Interviewer: The target is a bacterial Nudix hydrolase domain-containing protein: MKKGIDFIGVSVGALIVNDERKILLTKRSKNARNARNHWEAPGGAVHFWEKREDAIKREIKEELGIEIEISGVLQVADEILPKDKQHWLATTYLAKIKRGTPKIMEPEKCDEIGWFFLNNLPKPISYITYLDLKEYKKRLRNRR

The starting binder is an antibody Fv: VH: QITLKESGPTLVKPTQTLTLTCTVSGFSVANNIIHWIRQPPGKALEWLGVILFFDHKLYNAAFMSRLTITKDNSKNQVVLTMNNMDPVDTATYYCARFNYNLDGFDYWGQGTLVTVSS VL: DIQMTQSPSSLSASVGDRVTITCKASQDIQTDLAWYQQKPGKAPKLLIYDATKRYTGVPDRFSGSGYGTDFTFTISSLQPEDIATYFCQQDYKNTITFGQGTKLEIK

Structure prediction before any mutation:
């Protein structure tokens, strides 16, 4: 049985923000099966027997070579992909870098990484990342 | 120069299906967000729906049973299909670009009046 | 749905007057509010976004203020070309609603 195809998959992502209030996004490889050339918050699937927070820390280390500090859950979304016949429950964490400098650790899956301001986001972005950024903007407004 | 232009029939009979095409120039529909919005004569604007990235769609609940929005990146077009038209659906139909860096509709088509009558 | 209620429904003023239009949201929308100008037979034009910020090319006489549920749009010195319908729009949740509009006329 395959995650997200034969039963609802569980995924995690991290909206990683630096001290300049820039957001770290990764561009999917032009060779990816879906969402080619789209920018997204980094993340991946949760393994069996794995807690979601452990999953996102593992994924970020694997993909970017850094350690993150989780501030909390930014949002939880239903990701329904009819064309790919997939269904995921996606949790996005708000995070910052605890240690290291991001670099592409998996060049076969990721073509670029970058830091972006909210008012100058790259195009196109994934659906889940669009929802994440909309929620993050609301949180910034609440703090001022 | 950025333009959006609505095209399709201007007269539709009750129960028929309306199909409108938004043809875009000056930016890519693949990289931008296009909404459909209508305005009945002398009344407020009504949001119909949006097609987001990866063909994710959100519809106004009042219309979602009759409404389909699709896009064709190769033609740079977004298509509205609305089933079972009724005279109350008589309105000017607009497509508009939503700029998610501003949270506002920065470019609109000129609109097309669709009249629904026997 | 988040309802947007404008007042007044119509307004008549003289050139040079200060004009104020209000918009009330049925729930807290923070600053997720935009203001548009629509002239007869034309598509709307964006004037103000994020409640207070002027869109590119919009004259300084147009301004917006507010946070939460109560929003104000002001024309500091009315000009003849400002004859139009003005309306607000919210996008706080995954739905969009518009105010019913305020028709502005010159005396």
């Amino acid at each position: 049985m395959k995650k997200g195809i034969d039963f609802i998959g569980v995924s995690v992502g991290a909206l990683i923000v630096n001290d300049e209030r820039k957001i770290l996004l990764t561009k999917r490889s032009k060779n990816a099966r879906n969402a080619r050339n789209h920018w997204e918050a980094p993340g991946g699937a949760v393994h069996f027997w794995e807690k979601r927070e452990d999953a996102i820390k593992r994924e970020i280390k694997e993909e970017l070579g850094i350690e993150i500090e989780i501030s909390g859950v930014l949002q939880v979304a239903d990701e329904i992909l009819p064309k790919d016949k997939q269904h995921w429950l996606a949790t996005t964490y708000l995070a910052k870098i605890k240690r290291g400098t991001p670099k592409i650790m998996e060049p076969e899956k990721c073509d670029e990484i970058g830091w972006f301001f909210l008012n100058n986001l790259p195009k196109p972005i994934s659906y889940i990342t669009y929802l994440d950024l909309k929620e993050y903007k609301k949180r910034l407004r609440n703090r001022r | 120069q950025i333009t959006l232009k609505e095209s399709g029939p201007t007269l539709v009979k009750p129960t028929q299906t309306l199909t409108l095409t938004c043809t875009v120039s000056g930016f890519s529909v693949a990289n931008n967000i296009i909404h459909w919005i209508r305005q009945p004569p002398g009344k407020a604007l009504e949001w119909l729906g949006v097609i987001l990235f990866f063909d994710h769609k959100l519809y106004n609940a009042a219309f979602m049973s009759r409404l389909t929005i699709t896009k064709d990146n190769s033609k740079n077009q977004v298509v509205l299909t609305m089933n079972n038209m009724d005279p109350v659906d008589t309105a000017t139909y607009y497509c508009a670009r939503f700029n998610y860096n501003l949270d506002g509709f920065d470019y609109w088509g000129q609109g097309t009046l669709v009249t629904v009558s026997s | 749905d988040i309802q947007m209620t404008q007042s007044p429904s119509s307004l008549s003023a003289s050139v040079g007057d200060r004009v104020t239009i209000t918009c009330k949201a049925s729930q807290d929308i923070q600053t997720d509010l935009a203001w548009y100008q629509q002239k007869p037979g034309k598509a709307p034009k964006l004037l103000i976004y994020d409640a207070t910020k002027r869109y590119t090319g919009v004259p300084d006489r147009f301004s917006g203020s507010g946070y939460g549920t109560d929003f104000t749009f002001t024309i500091s010195s009315l000009q003849p070309e400002d004859i139009a319908t003005y309306f607000c729009q919210q996008d706080y949740k995954n739905t969009i609603t518009f105010g019913q509009g305020t028709k502005l006329e010159i005396k």

Where do they meet?

Designer: VH covers the target's stretch from N119 to Y130 and reaches H38, L81 and K83. VL faces a positively charged target helix bearing K134, K137, K138 and R141. Numbering is sequential along each chain, rather than by an antibody scheme. All structures and binding outcomes here are computational estimates, and none has been measured.

Interviewer: Call the best design so far the incumbent. What does VH F53Y + VL N94L do to complex formation?

Designer: It is predicted to be strongly disfavoured. In the incumbent, VH F53 rests against target P124 and I125, while VL N94 grazes target L131 and K134. The mutant has no reliable pose. A hydroxyl may suit that nonpolar patch poorly, but either mutation could be responsible.

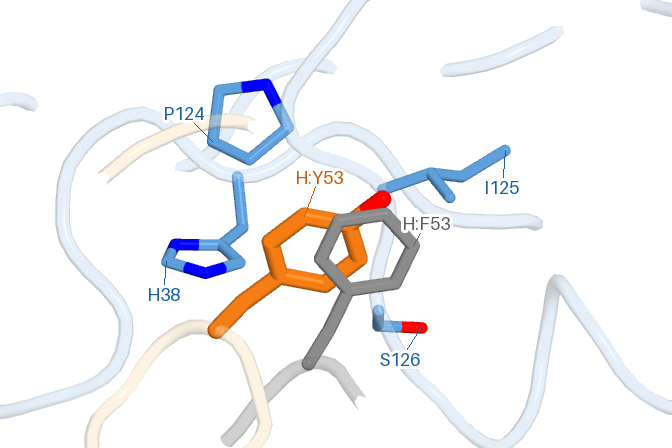
VH F53Y beside target P124 and I125, with the old side chain gray, the new one orange and target residues blue. Only one of the repeated predictions is pictured each time, with dashes for its possible hydrogen bonds; the text counts only contacts that most of the models share.

Interviewer: What is your best estimate for VH N101D: does it strengthen, weaken or preserve binding?

Designer: It weakens it greatly, by this estimate. VH N101, in CDR-H3, lies against target N119, and the mutant cannot be placed with confidence. Aspartate is nearly the same shape, so the likely trouble is its charge or the loss of the amide's hydrogen-bond donor.

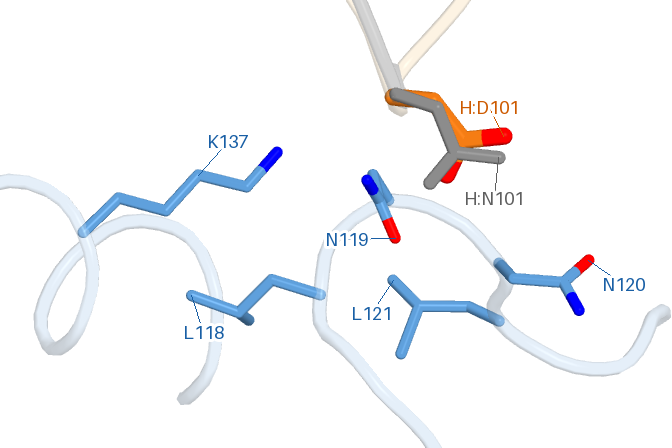
VH N101D with target N119, N120 and L121.

Interviewer: Would VH I33V + VH H56T count as affinity maturation?

Designer: No, predicted affinity erodes sharply. VH I33 touches target Y130, and VH H56 meets target L81 and Y127. Both replacements are smaller and may leave gaps beside the tyrosines, though there is no dependable pose to confirm that, and their effects cannot be separated.

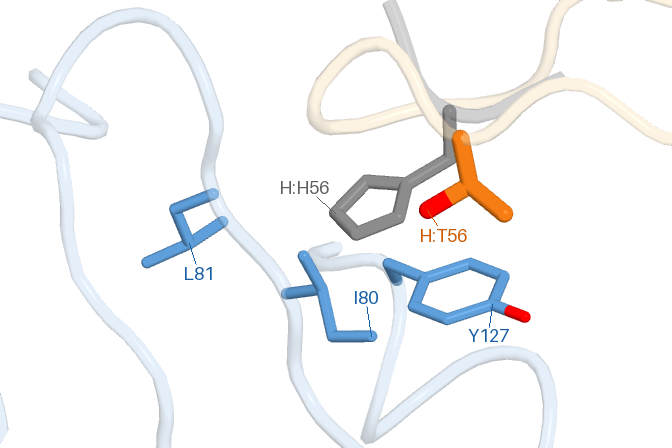
VH H56T, laid onto the incumbent's pose, near target I80, L81 and Y127.

Interviewer: Is VL Q30E deleterious to binding?

Designer: Yes, severely so in the prediction. VL Q30, in CDR-L1, lies along target K138 and R141 and hydrogen-bonds to the K138 backbone. The mutant's placement is uncertain. An acid looks attractive beside this basic helix, but glutamate cannot donate a hydrogen bond as glutamine can, which may matter more.

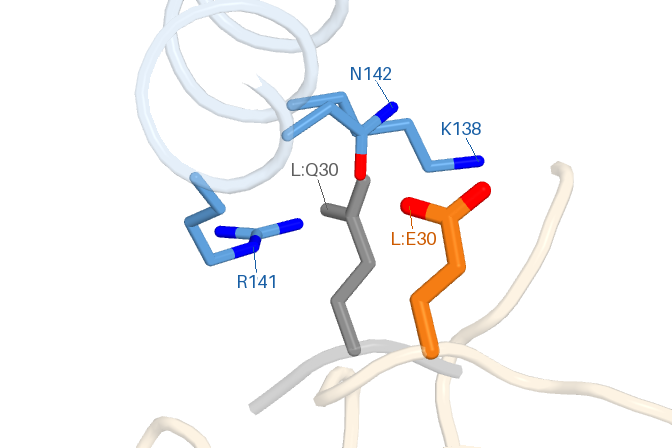
VL Q30E with target K138, R141 and N142.

Interviewer: Rank VL Q30D + VL Y92W against the incumbent. Which binds more strongly?

Designer: The incumbent, by a wide computed margin. Both original residues touch target K138 and form hydrogen bonds with it, VL Y92 through its own backbone. No convincing pose emerges for the mutant. Aspartate again removes the amide and tryptophan adds bulk, but I cannot divide the blame.

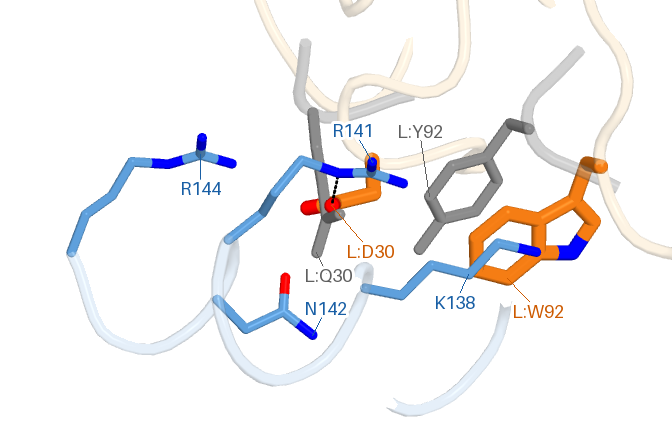
VL Q30D + VL Y92W around target K138, R141 and N142.

Interviewer: Suppose I drop VH F54T from the panel. Do I miss a better binder?

Designer: No, it is expected to bind about the same, so the incumbent stays. VH F54, in CDR-H2, contacts target A35, H38 and S126, while threonine keeps only S126. The ring's extra reach apparently adds little.

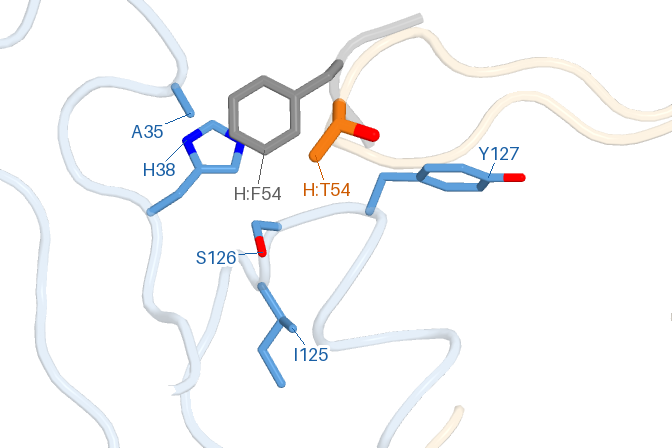
VH F54T beside target A35, H38 and S126.

Interviewer: Predict the effect of VH Y100K on complex formation.

Designer: It is predicted to be heavily disfavoured. VH Y100, in CDR-H3, nestles among target L121, I125 and Y130. It hydrogen-bonds to the backbone of target P122, and its own backbone bonds to target K137. The mutant has no trustworthy pose, plausibly because lysine removes the ring and brings a charge into a largely nonpolar pocket.

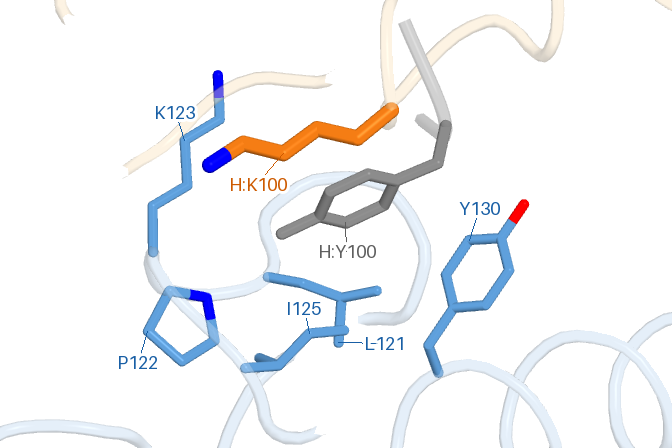
VH Y100K, laid onto the incumbent's pose, among target L121, P122, I125 and Y130.

Interviewer: Would you estimate that VH L52M strengthens, weakens or preserves binding?

Designer: It strengthens it, by this estimate, and the mutant becomes the incumbent. Leucine and methionine at this CDR-H2 position both lie against target Y127 and Y130, so the contacts alone do not explain the gain. The more flexible, sulfur-bearing chain may fit those rings better.

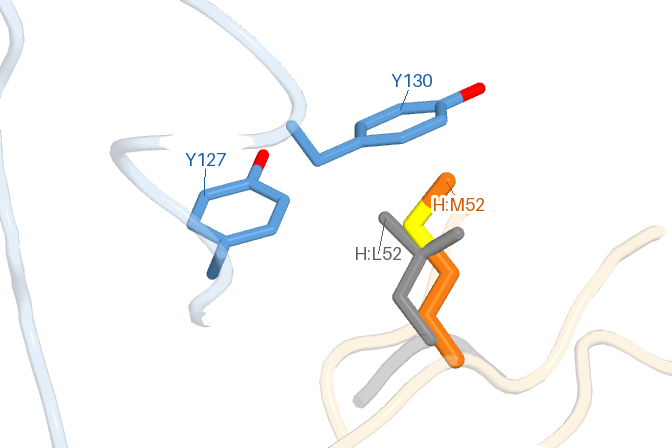
VH L52M with target Y127 and Y130.

Interviewer: Is VH F53R + VL T31E an affinity-maturing change?

Designer: No, modelled affinity falls steeply. Arginine puts a charge where VH F53 meets target P124 and I125, and glutamate replaces VL T31, which hydrogen-bonds to target R141. The new contacts cannot be read reliably. Both mutants that alter VH F53 fare badly, but each carries a second mutation.

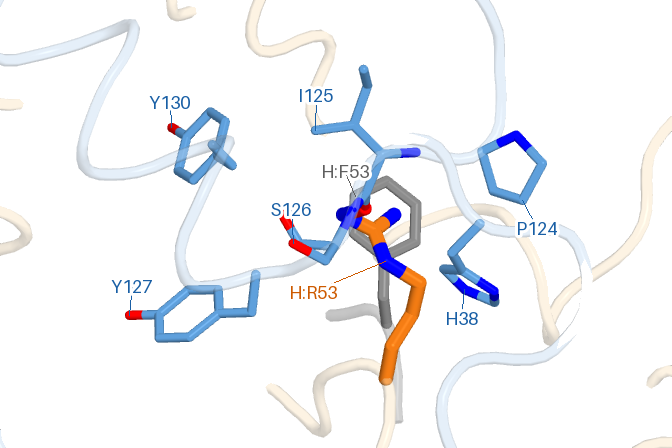
VH F53R near target P124, I125 and S126.

Interviewer: Does VH Y100R + VH N101V harm binding?

Designer: Yes, it is predicted to be highly deleterious. It removes the pocket-filling VH Y100 along with VH N101, which in this incumbent touches target N119, N120 and L121 and hydrogen-bonds to the L121 backbone. The pose is unresolved, but arginine probably shares lysine's difficulty, and valine's side chain cannot form hydrogen bonds.

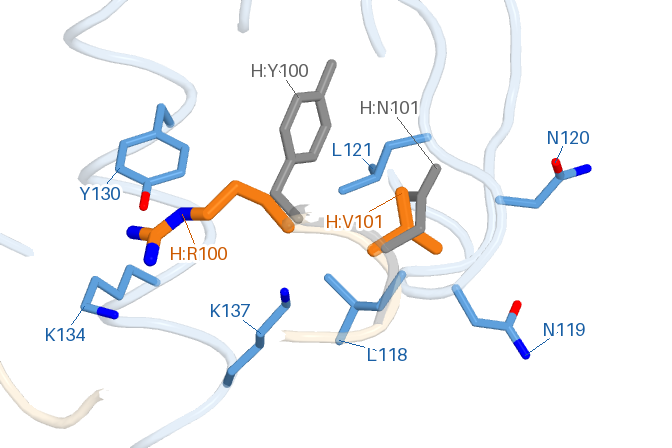
VH Y100R + VH N101V, laid onto the incumbent's pose, with target N119, N120, L121 and Y130.

Interviewer: Which binds more strongly, VH Y100I or the incumbent?

Designer: The incumbent is predicted to, though the gap is moderate. Isoleucine keeps target L121 and Y130 and the backbone bond to target K137, but loses I125 and the bond to P122. Elsewhere, VH N101 loses its bond to target L121, and framework residue VL Y67 lets go of target R141. A nonpolar side chain seems to do only part of tyrosine's job.

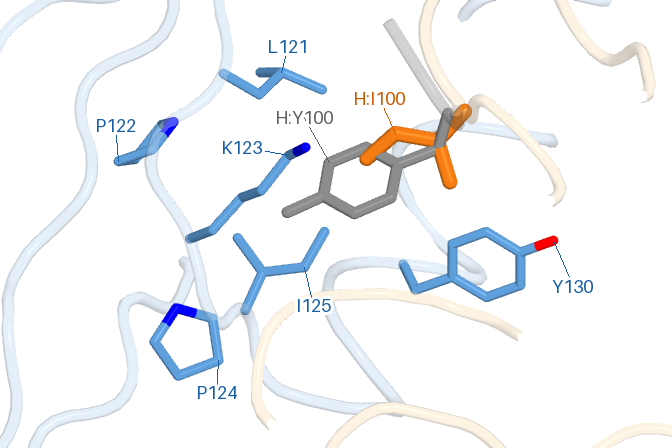
VH Y100I among target L121, P122, I125 and Y130.

Interviewer: Suppose I leave out VH N31E + VH D55W. Do I miss a better binder?

Designer: Yes, keep it: it is predicted to bind better and becomes the incumbent. VH position 31 touches target P124 either way. At VH position 55, a salt bridge to target K83 gives way to tryptophan lying against that lysine, and VL D32 also loses its salt bridge to target R141. A broad ring along lysine's hydrocarbon stem may outweigh an exposed ion pair, though this mutant alone cannot assign the credit.

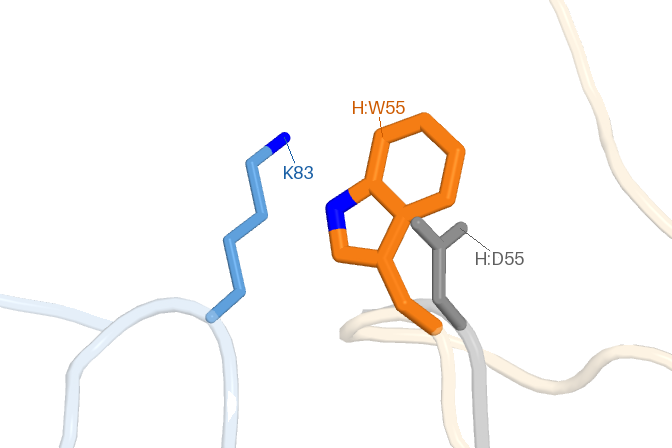
VH D55W beside target K83.

Interviewer: How does VH F54Y + VL Q30E affect complex formation?

Designer: It is predicted to be much less favourable. VH Y54 moves from target S126 to N34, A35, L81 and D84, hydrogen-bonding to the last. VL E30 gains a salt bridge to target R141 but gives up the K138 backbone bond. Target R141 regains VL D32 while losing its bonds to VH D103 and VL Y67, and VH N101 loses target N120. Since VL Q30E does badly alone, it is the likelier cause.

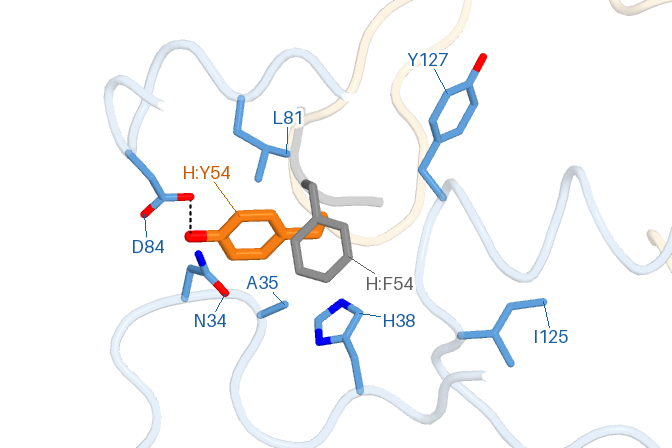
VH F54Y with target N34, A35, L81 and D84.

Interviewer: Your best estimate for VL D32W: stronger, weaker or unchanged?

Designer: Stronger, by this estimate, and it is carried forward. In the incumbent, VL D32 only brushes target K134 and R141. Tryptophan spreads across target K134, K137, K138 and R141, probably because their long stems and positive tips both suit an aromatic face. VL T31 loses its bond to target R141, while VH N101 gains contact with target L121 and VL Q30 with target N142.

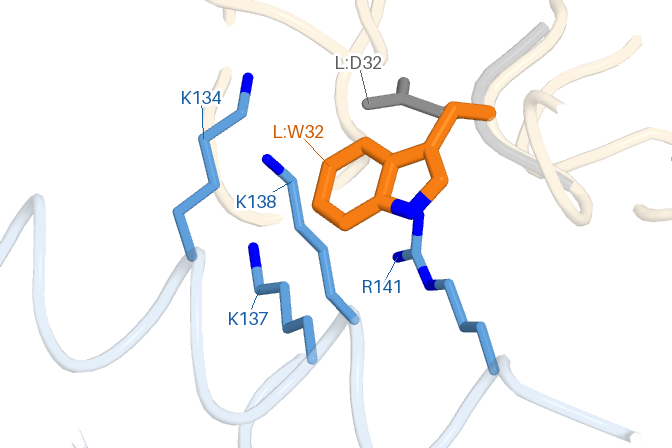
VL D32W with target K134, K137, K138 and R141.

Interviewer: Would VH E31N mature affinity?

Designer: No, computed affinity stays about flat, and VH E31 remains. Either residue touches target P124. Because this reversion makes little difference, VH D55W probably accounts for the earlier pair's gain.

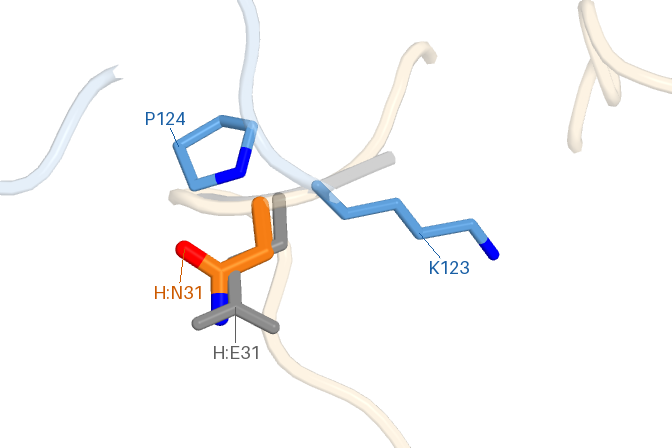
VH E31N beside target K123 and P124.

Interviewer: Is VH Y100G + VL D50E deleterious?

Designer: Yes, the predicted loss is large. Glycine leaves nothing to fill the pocket VH Y100 occupies, and glutamate lengthens VL D50, which forms a salt bridge with target R141. No credible pose results. The other VH Y100 mutants point to the missing tyrosine, but VL D50E is never seen alone.

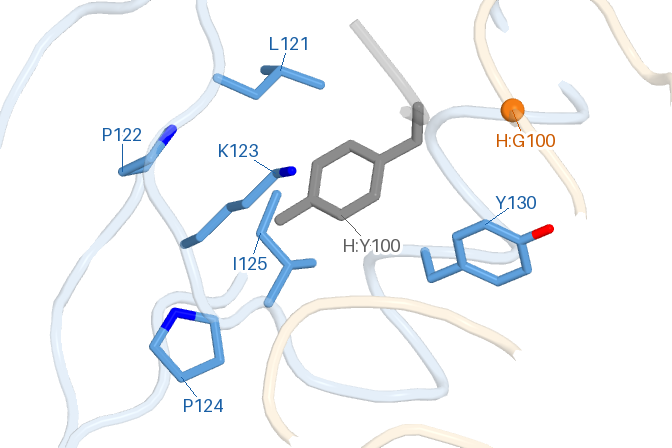
VH Y100G among target L121, P122, I125 and Y130.

Interviewer: Which design is best overall?

Designer: The one carrying VH N31E + VH L52M + VH D55W + VL D32W. It is predicted to bind far better than the start, with a confidently modelled interface. Its sequence is: VH: QITLKESGPTLVKPTQTLTLTCTVSGFSVAENIIHWIRQPPGKALEWLGVIMFFWHKLYNAAFMSRLTITKDNSKNQVVLTMNNMDPVDTATYYCARFNYNLDGFDYWGQGTLVTVSS VL: DIQMTQSPSSLSASVGDRVTITCKASQDIQTWLAWYQQKPGKAPKLLIYDATKRYTGVPDRFSGSGYGTDFTFTISSLQPEDIATYFCQQDYKNTITFGQGTKLEIK

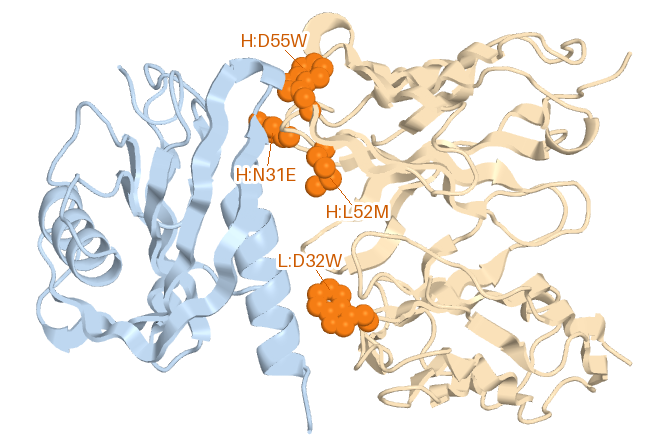
The whole final complex, with the target pale blue, the binder pale orange and side chains that differ from the start as orange spheres.

Interviewer: What does this target want from a binder?

Designer: The predictions favour tyrosine at VH 100, filling the pocket of target L121, I125 and Y130, and neutral amides at VH 101 and VL 30, where they can bond to the target's backbone. They favour methionine at VH 52 against target Y130, and tryptophans at VH 55 and VL 32 against the target's long basic side chains. VH 31 accepts asparagine or glutamate, and VH 54 accepts phenylalanine or threonine.

Keeping VH I33, VH F53, VH H56 and VL Y92 looks prudent, though that evidence comes only from paired mutations. VH D103 and VL D50 retain salt bridges to the basic helix, but their individual worth is unknown. The predictions argue against putting a charge or a smaller side chain at VH 100, and against turning either amide into an acid just because the target's surface is positive.